# Substitutions in an antibody Fv against a FeoA-like protein

The target is a ferrous iron transporter FeoA-like domain-containing protein from Thermococci.

Target sequence: MLKLSDFIPLTMLREGETGVVVDIQSGVNARGKLLSMGITPGVRVRMIKSRKPGPVIIGIGSSKIALGWGIASKIIVRRE

Starting Fv, with each chain numbered sequentially: VH: EVQLQQSGAELVRAGSSVKMSCKASGYTSTNTIMNWVKQRPGQGLEWIGYIYTKKGTTKYNEKFKGKTTLTVDKSSSTAYMQLRSLTSEDSAVYFCARPRRPELLALFHYWGQGTTLTVSS VL: DIQMTQTTSSLSASLGDRVTISCRASQDIDIHLNWYQQKPDGTVKLLIYYAAILQSGVPSRFSGSGSGTDYSLTISNLEQEDIATYFCQQLYDLPATFGGGTKLEIK

Predicted complex (target, then binder):
Amino acid sequence: MLKLSDFIPLTMLREGETGVVVDIQSGVNARGKLLSMGITPGVRVRMIKSRKPGPVIIGIGSSKIALGWGIASKIIVRRE
Amino acid sequence: EVQLQQSGAELVRAGSSVKMSCKASGYTSTNTIMNWVKQRPGQGLEWIGYIYTKKGTTKYNEKFKGKTTLTVDKSSSTAYMQLRSLTSEDSAVYFCARPRRPELLALFHYWGQGTTLTVSS
Amino acid sequence: DIQMTQTTSSLSASLGDRVTISCRASQDIDIHLNWYQQKPDGTVKLLIYYAAILQSGVPSRFSGSGSGTDYSLTISNLEQEDIATYFCQQLYDLPATFGGGTKLEIK
Repeated sequence: MLKLSDFIPLTMLREGETGVVVDIQSGVNARGKLLSMGITPGVRVRMIKSRKPGPVIIGIGSSKIALGWGIASKIIVRRE
Repeated sequence: EVQLQQSGAELVRAGSSVKMSCKASGYTSTNTIMNWVKQRPGQGLEWIGYIYTKKGTTKYNEKFKGKTTLTVDKSSSTAYMQLRSLTSEDSAVYFCARPRRPELLALFHYWGQGTTLTVSS
Repeated sequence: DIQMTQTTSSLSASLGDRVTISCRASQDIDIHLNWYQQKPDGTVKLLIYYAAILQSGVPSRFSGSGSGTDYSLTISNLEQEDIATYFCQQLYDLPATFGGGTKLEIK
């Protein structure tokens, strides 16, 4: 069952954890760039490397993607 | 951008009922959730409950069960809140509010302007 | 139910000041904490979500911090438009609950 506490910013996923993208709370330009990288609601992402502050590295399928902390913090995921 | 327009102020007698509305416009989604929040003068905010606008299913704060009925008219993108058996304790400003995504439930990205209810004896 | 406490109900400050508003939860809410601003005309908007993330369009002089049970909202370089009441709200569990609010006024 879904709990409110399961929804977190992408930056709060621990290394090795996965989440499903729920919302991207950024401007149109940033959302378009994320979409071009395969990041959109419904996509499962895995946290590979996370440091505060600093870029995060996530996995989508076999691909690895680096995101700036600011952009990553505006992506809300449902932690699995 | 989503905009929430609430109905006008109400002055009603104790013991009666009132029904107020919240109309969504802009990027209104039939797959959303509408929350209602009470604010008595000079006091904090209390969550009343929500309604899923597509299905009409509801969740109430236990404090407001029996007092409150939430409904929706899908054709007009309008949510309604009815309060019954009014007392002076029901005098307040009532807001509708919603998240960007229904999964986020009570993360209130958008707020209506509020409807003032005054209950007279 | 999770209780949210803002012990300071009213705060006076001067333009240009740095002010900090505190909020405490009755249990660990793991950064599931939002801040809202209610202007004198009654309008409400989201400022900060998940303790520290600024909502789009909110000036960078607003910042949030905290973890566990203790959270704060900081306004640097206070401006006239910042006169409002500030509410914290937990998003950890239902029912959603709010702090009592902190009214910010100009000296």

All structures and binding outcomes here are computed predictions, and none has been measured.

## Step 1: light-chain L94N

The predicted effect of light-chain L94N is negative, so the starting design remains the reference. Both side chains at this CDR-L3 position rest against target L4, and heavy-chain L104 picks up contact with target D23 in the variant. A polar amide is probably a poorer partner for the target's leucine than another leucine is.

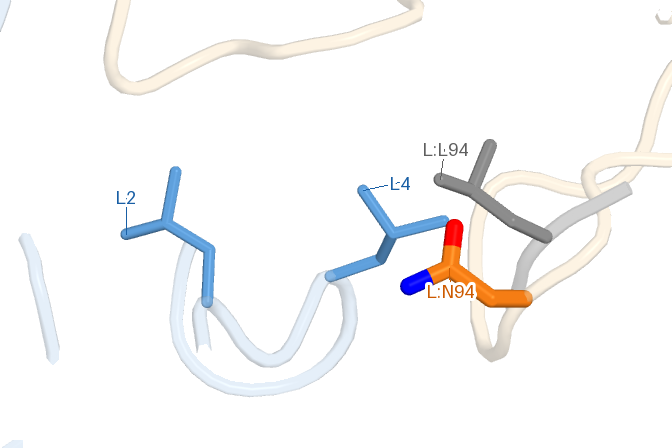
Light-chain L94N beside target L2 and L4, with the old side chain gray, the new one orange and target residues blue. These views use one predicted model apiece and draw its polar contacts as dashes; the description keeps to bonds found in a majority of the models.

## Step 2: light-chain Y92R

Light-chain Y92R is expected to hurt binding. Tyrosine at this CDR-L3 position lies against target S5, as does arginine. Since the contact survives, its quality may be what matters: a flat ring offers a firmer surface than a flexible, charged chain.

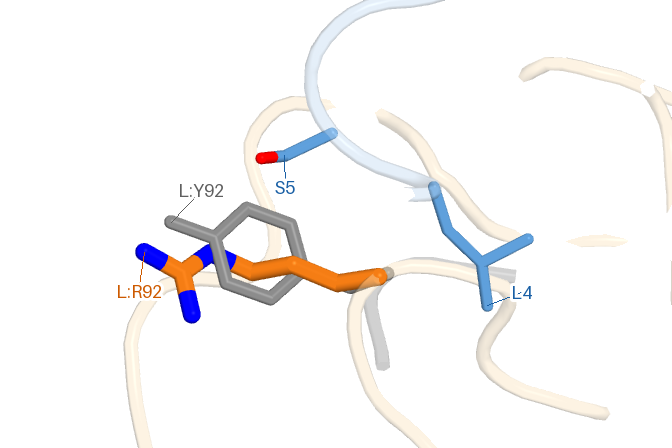
Light-chain Y92R with target L4 and S5.

## Step 3: light-chain D93L

For light-chain D93L, the predicted effect is negative. Aspartate only grazes target L4 from CDR-L3, and leucine does no more, so the added hydrophobic surface finds little to cover. The contacts do not explain the decline.

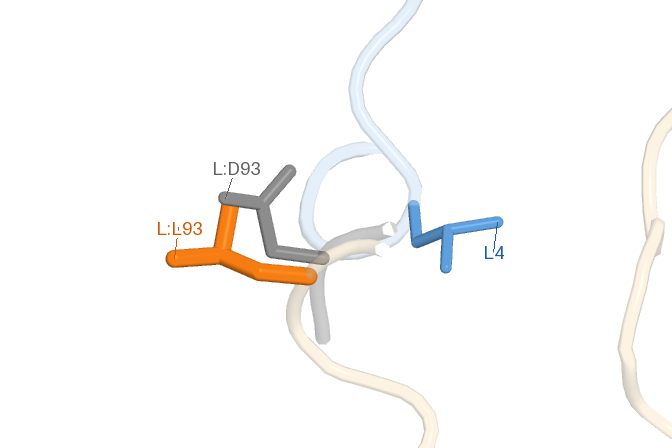
Light-chain D93L near target L4.

## Step 4: heavy-chain Y52N

Heavy-chain Y52N is expected to help, and the variant becomes the reference. Neither residue at this CDR-H2 position makes lasting contact with the target, so any benefit is presumably indirect.

Elsewhere, heavy-chain R101 gains packing against target V22, and heavy-chain L104 against target D23. Target Q25 gives up its hydrogen bond with heavy-chain H109 and forms one with the backbone of light-chain L54. The contacts do not reveal how the substitution brings this about.

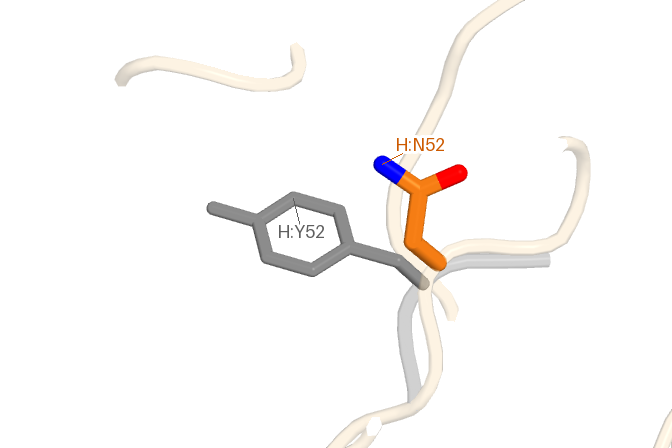
Heavy-chain Y52N, with no target residue near enough to draw.

## Step 5: heavy-chain L104R with light-chain I31A and I53S

Together, heavy-chain L104R and light-chain I31A and I53S have a strongly negative predicted effect. In the reference, heavy-chain L104 in CDR-H3 covers target F7, V22 and D23. Light-chain I31 in CDR-L1 meets target P9 and M12, while light-chain I53 in CDR-L2 meets target P9 and K74.

The variant cannot be placed reliably on the target. Putting a charge beside F7 and shrinking both isoleucines near P9 could each weaken nonpolar packing, but their effects cannot be separated.

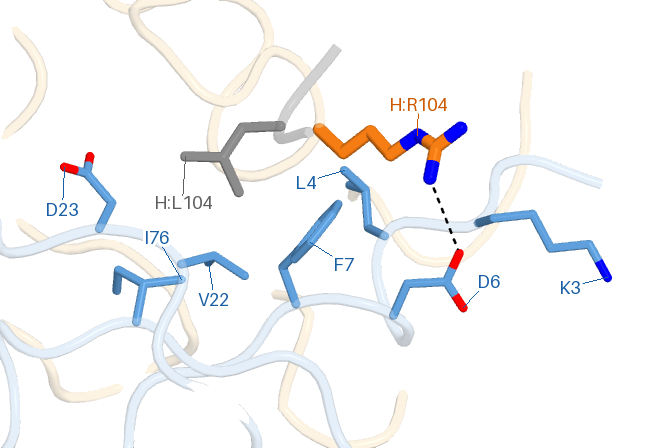
Heavy-chain L104R among target residues including F7, V22, D23 and I76.

## Step 6: heavy-chain R101I with light-chain Y50D and L54I

Combining heavy-chain R101I with light-chain Y50D and L54I is expected to hurt badly. Heavy-chain R101 in CDR-H3 normally hydrogen-bonds to the backbone of target V22 and leans on V22 and D23. In CDR-L2, light-chain Y50 hydrogen-bonds to the backbone of target F7 and packs against F7, P9 and I76, while the light-chain L54 backbone bonds to target Q25.

No dependable binding geometry emerges for the variant. Aspartate looks ill suited to the nonpolar patch under the tyrosine, though this step cannot single out a cause.

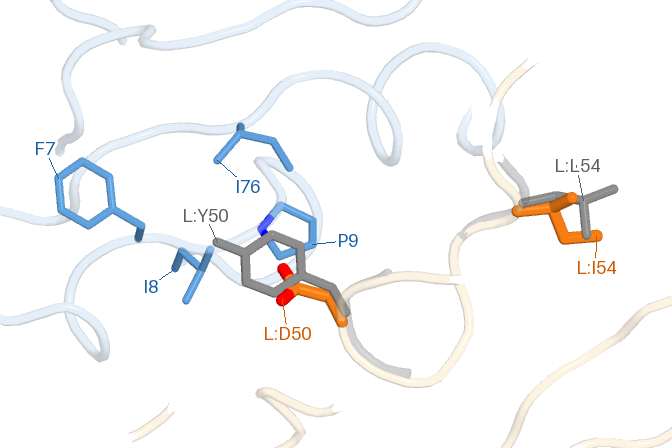
Light-chain Y50D and L54I, laid onto the earlier design's pose, with target F7, I8, P9 and I76.

## Step 7: heavy-chain E103I

The predicted effect of heavy-chain E103I is strongly negative. Glutamate at this CDR-H3 position rests on target F7 and V22. Isoleucine keeps those partners and adds target L2, and light-chain I53 gains contact with target S73.

However, heavy-chain R101 stops packing against target V22, and the backbones of light-chain L54 and S56 lose their hydrogen bonds to target Q25. The branched side chain may nudge the Fv out of its preferred position, so an apparently better hydrophobic match comes with losses elsewhere.

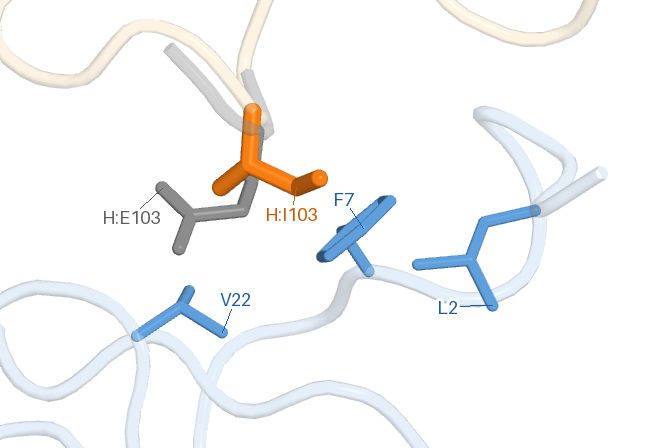
Heavy-chain E103I with target L2, F7 and V22.

## Step 8: light-chain Y50R

Light-chain Y50R on its own is expected to hurt severely. The tyrosine covers target F7, P9 and I76 and hydrogen-bonds to the F7 backbone, whereas the arginine variant has no trustworthy modelled placement. Arginine can donate hydrogen bonds, but it probably cannot replace an aromatic ring on this nonpolar patch. Losing the same ring could also account for step 6.

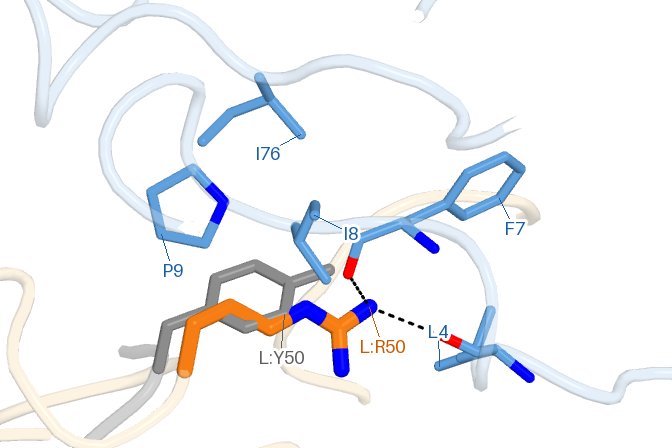
Light-chain Y50R with target L4, F7, I8, P9 and I76.

## Step 9: heavy-chain E103D with light-chain S56I and L94G

Heavy-chain E103D, made alongside light-chain S56I and L94G, has a large negative predicted effect. In the reference, heavy-chain E103 touches target F7 and V22, and light-chain L94 touches target L4. Light-chain S56 in CDR-L2 sits against target Q25 and hydrogen-bonds to it through its backbone.

Where the variant would sit is uncertain. Aspartate shortens the reach toward F7, isoleucine adds bulk by Q25, and glycine removes a side chain from L4. Any of these could contribute.

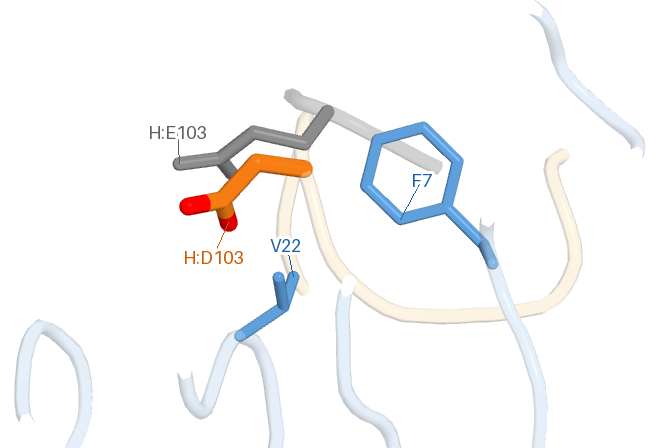
Heavy-chain E103D, laid onto the earlier design's pose, with target F7 and V22.

## Step 10: light-chain Y92L

With light-chain Y92L, the predicted effect is sharply negative. Leucine still meets target S5, but light-chain I31 loses contact with target P9. Taken with step 2, this suggests that the tyrosine's shape helps seat the light-chain loops, a job that hydrophobicity alone does not do.

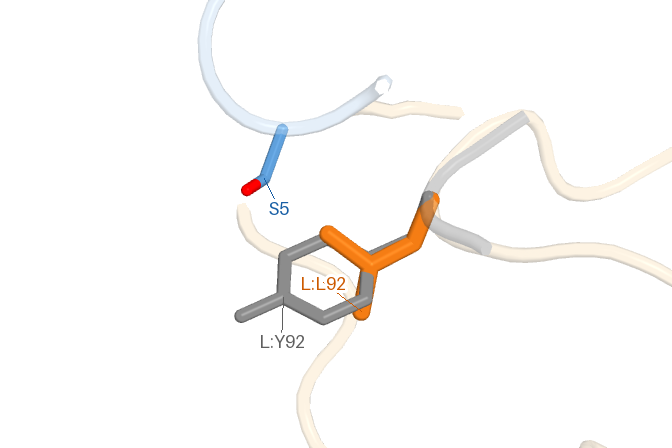
Light-chain Y92L beside target S5.

## Step 11: heavy-chain R101V

Heavy-chain R101V has a positive predicted effect and is carried into the reference. Valine keeps the packing against target D23 but gives up arginine's contact with target V22, including the hydrogen bond to its backbone. Heavy-chain E103 also leaves V22, and heavy-chain L104 trades target V22 and D23 for I76. Light-chain I53 gains target S73.

The lost hydrogen bond is evidently dispensable in the model. A compact side chain may cost less to hold in place and let CDR-H3 settle differently. The result also cautions against blaming step 6 on the removal of this arginine.

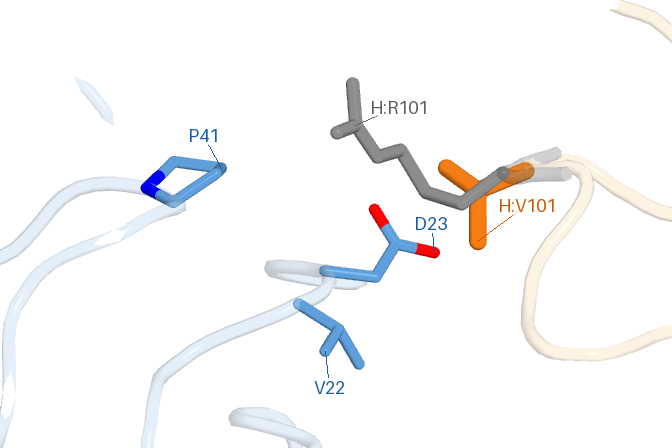
Heavy-chain R101V with target V22, D23 and P41.

## Step 12: light-chain Y49D

Light-chain Y49D is expected to hurt. This framework tyrosine both packs against and hydrogen-bonds to target Q25, and aspartate retains only the bond. Light-chain L91 gains packing on target L4, but heavy-chain L104 loses target I76, light-chain I31 loses target P9, and light-chain Y50 loses its bond to the target F7 backbone. A negative charge at this position may unsettle the neighboring nonpolar contacts.

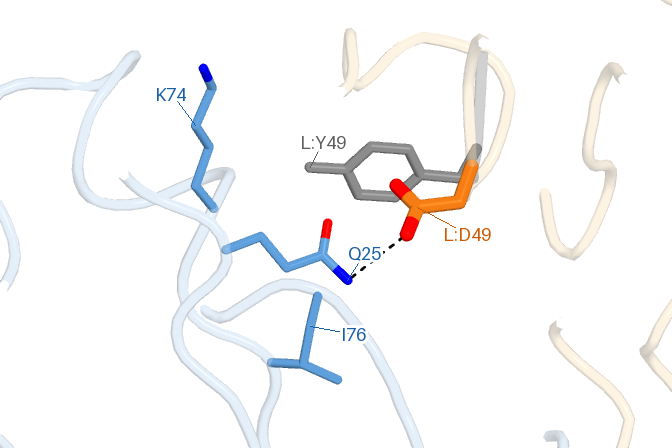
Light-chain Y49D with target Q25, K74 and I76.

## Step 13: light-chain I31Y, Y92W and L94I

The predicted effect of light-chain I31Y, Y92W and L94I together is negative. Tryptophan at 92 preserves the tyrosine's packing on target S5 and the backbone-to-backbone hydrogen bond with it. Tyrosine at 31 keeps target M12 but loses P9, and isoleucine at 94 only brushes target L4. Thinner coverage of P9 and L4 is a plausible cause, although no substitution is isolated.

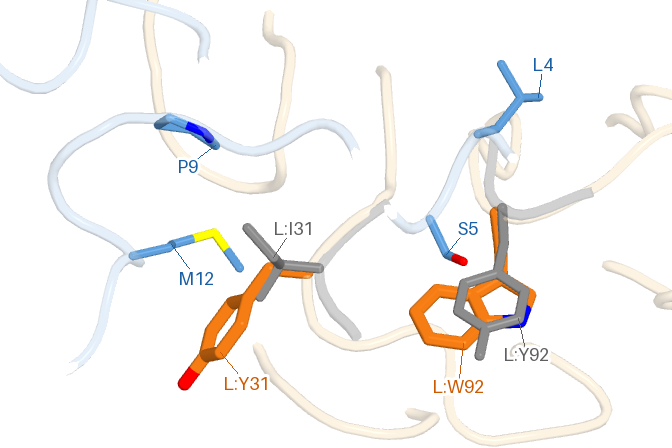
Light-chain Y92W and I31Y with target L4, S5, P9 and M12.

## Step 14: light-chain Y50K, L91W and Y92N

Light-chain Y50K, L91W and Y92N are expected to hurt greatly as a set. The Fv shifts on the target. Lysine at 50 abandons the tyrosine's packing on target F7, I8, P9 and I76, lying instead against L4 and S5 and hydrogen-bonding to the S5 and F7 backbones. In CDR-L3, tryptophan at 91 reaches target M1, where leucine only skimmed L4, and asparagine at 92 loses hold of target S5.

Heavy-chain L107 and light-chain H32 gain target L4, and light-chain I53 gains target M12. Meanwhile heavy-chain L104, heavy-chain L105 and light-chain I31 lose target I76, L4 and P9, respectively. The new contacts apparently fail to replace the old, which fits the earlier losses at both tyrosines without establishing which substitution matters most.

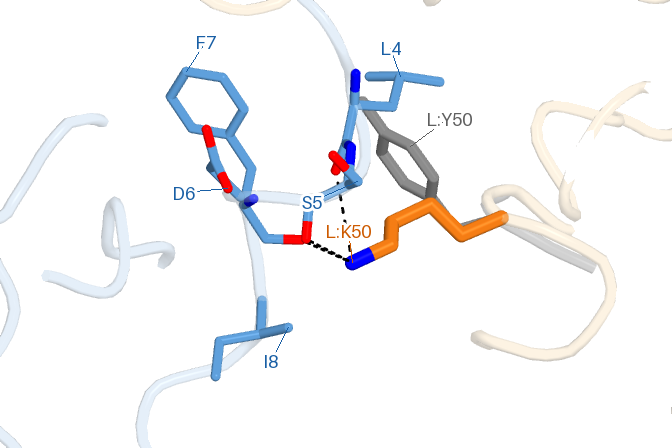
Light-chain Y50K, with the old binder laid onto the new pose, near target L4, S5, D6, F7 and I8.

## Step 15: light-chain Y49T, D93E and A96V

Light-chain Y49T, D93E and A96V are jointly expected to help, and all are kept. Threonine at 49 retains the hydrogen bond to target Q25 without the tyrosine's packing. In CDR-L3, glutamate at 93 grazes target L4 as aspartate did, and valine at 96 just reaches L4, where alanine had no stable contact.

Heavy-chain L104 regains target V22 and D23, light-chain I53 moves from target S73 to K74, and light-chain Y50 loses its bond to the target F7 backbone. That bond and the ring at 49 also vanish in step 12, so neither seems essential. Neutral threonine may suit the site better than aspartate, but the credit belongs to the combination.

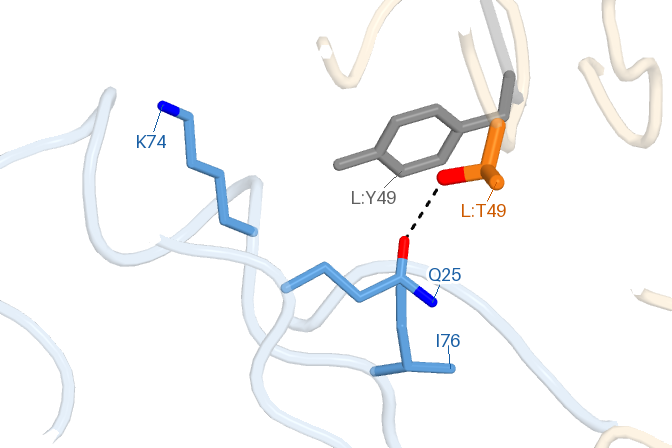
Light-chain Y49T with target Q25, K74 and I76.

## The resulting design

The best design overall carries heavy-chain Y52N and R101V with light-chain Y49T, D93E and A96V. Its predicted binding is far better than that of the start, and its interface is modelled with confidence.

Final sequence: VH: EVQLQQSGAELVRAGSSVKMSCKASGYTSTNTIMNWVKQRPGQGLEWIGYINTKKGTTKYNEKFKGKTTLTVDKSSSTAYMQLRSLTSEDSAVYFCARPRVPELLALFHYWGQGTTLTVSS VL: DIQMTQTTSSLSASLGDRVTISCRASQDIDIHLNWYQQKPDGTVKLLITYAAILQSGVPSRFSGSGSGTDYSLTISNLEQEDIATYFCQQLYELPVTFGGGTKLEIK

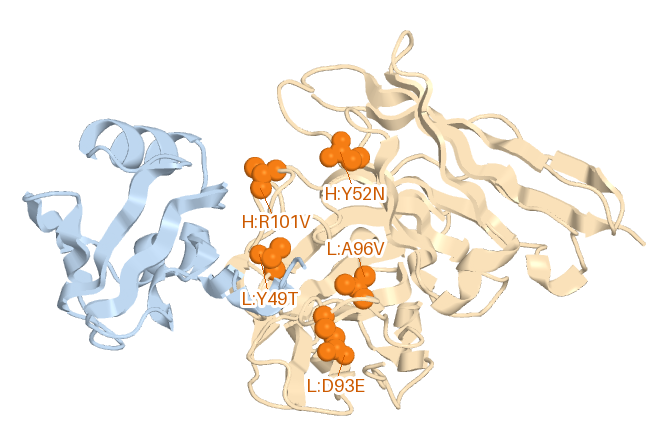
The final complex, with the target pale blue, the binder pale orange and side chains that differ from the start as orange spheres.

## What this target wants from a binder

The predictions favor covering the nonpolar strand surface around target F7, P9, V22 and I76. Light-chain Y50 has the clearest support here, apparently for its ring more than its hydrogen bond. Heavy-chain L104 and light-chain I31 add aliphatic packing, though they are changed only in combinations. Heavy-chain 103 does better with glutamate than isoleucine, and heavy-chain 101 with compact valine than arginine.

At the helical target residues L4 and S5, the models favor tyrosine at light-chain 92 and leucine at light-chain 94, with heavy-chain L105 also covering L4. On the polar side, heavy-chain R100, which is never varied, forms a salt bridge with target D23 and hydrogen-bonds to the I24 backbone, despite lying near the like charge of target R31. Target Q25 takes neutral hydrogen-bond partners in light-chain T49 and Q55. Away from the interface, asparagine is preferred to tyrosine at heavy-chain 52.

The predictions argue against charged residues at light-chain 50, aspartate at light-chain 49 and giving up the ring at light-chain 92. They also discourage adding hydrophobic side chains simply because a nonpolar target residue is nearby, as at heavy-chain 103 and light-chain 93.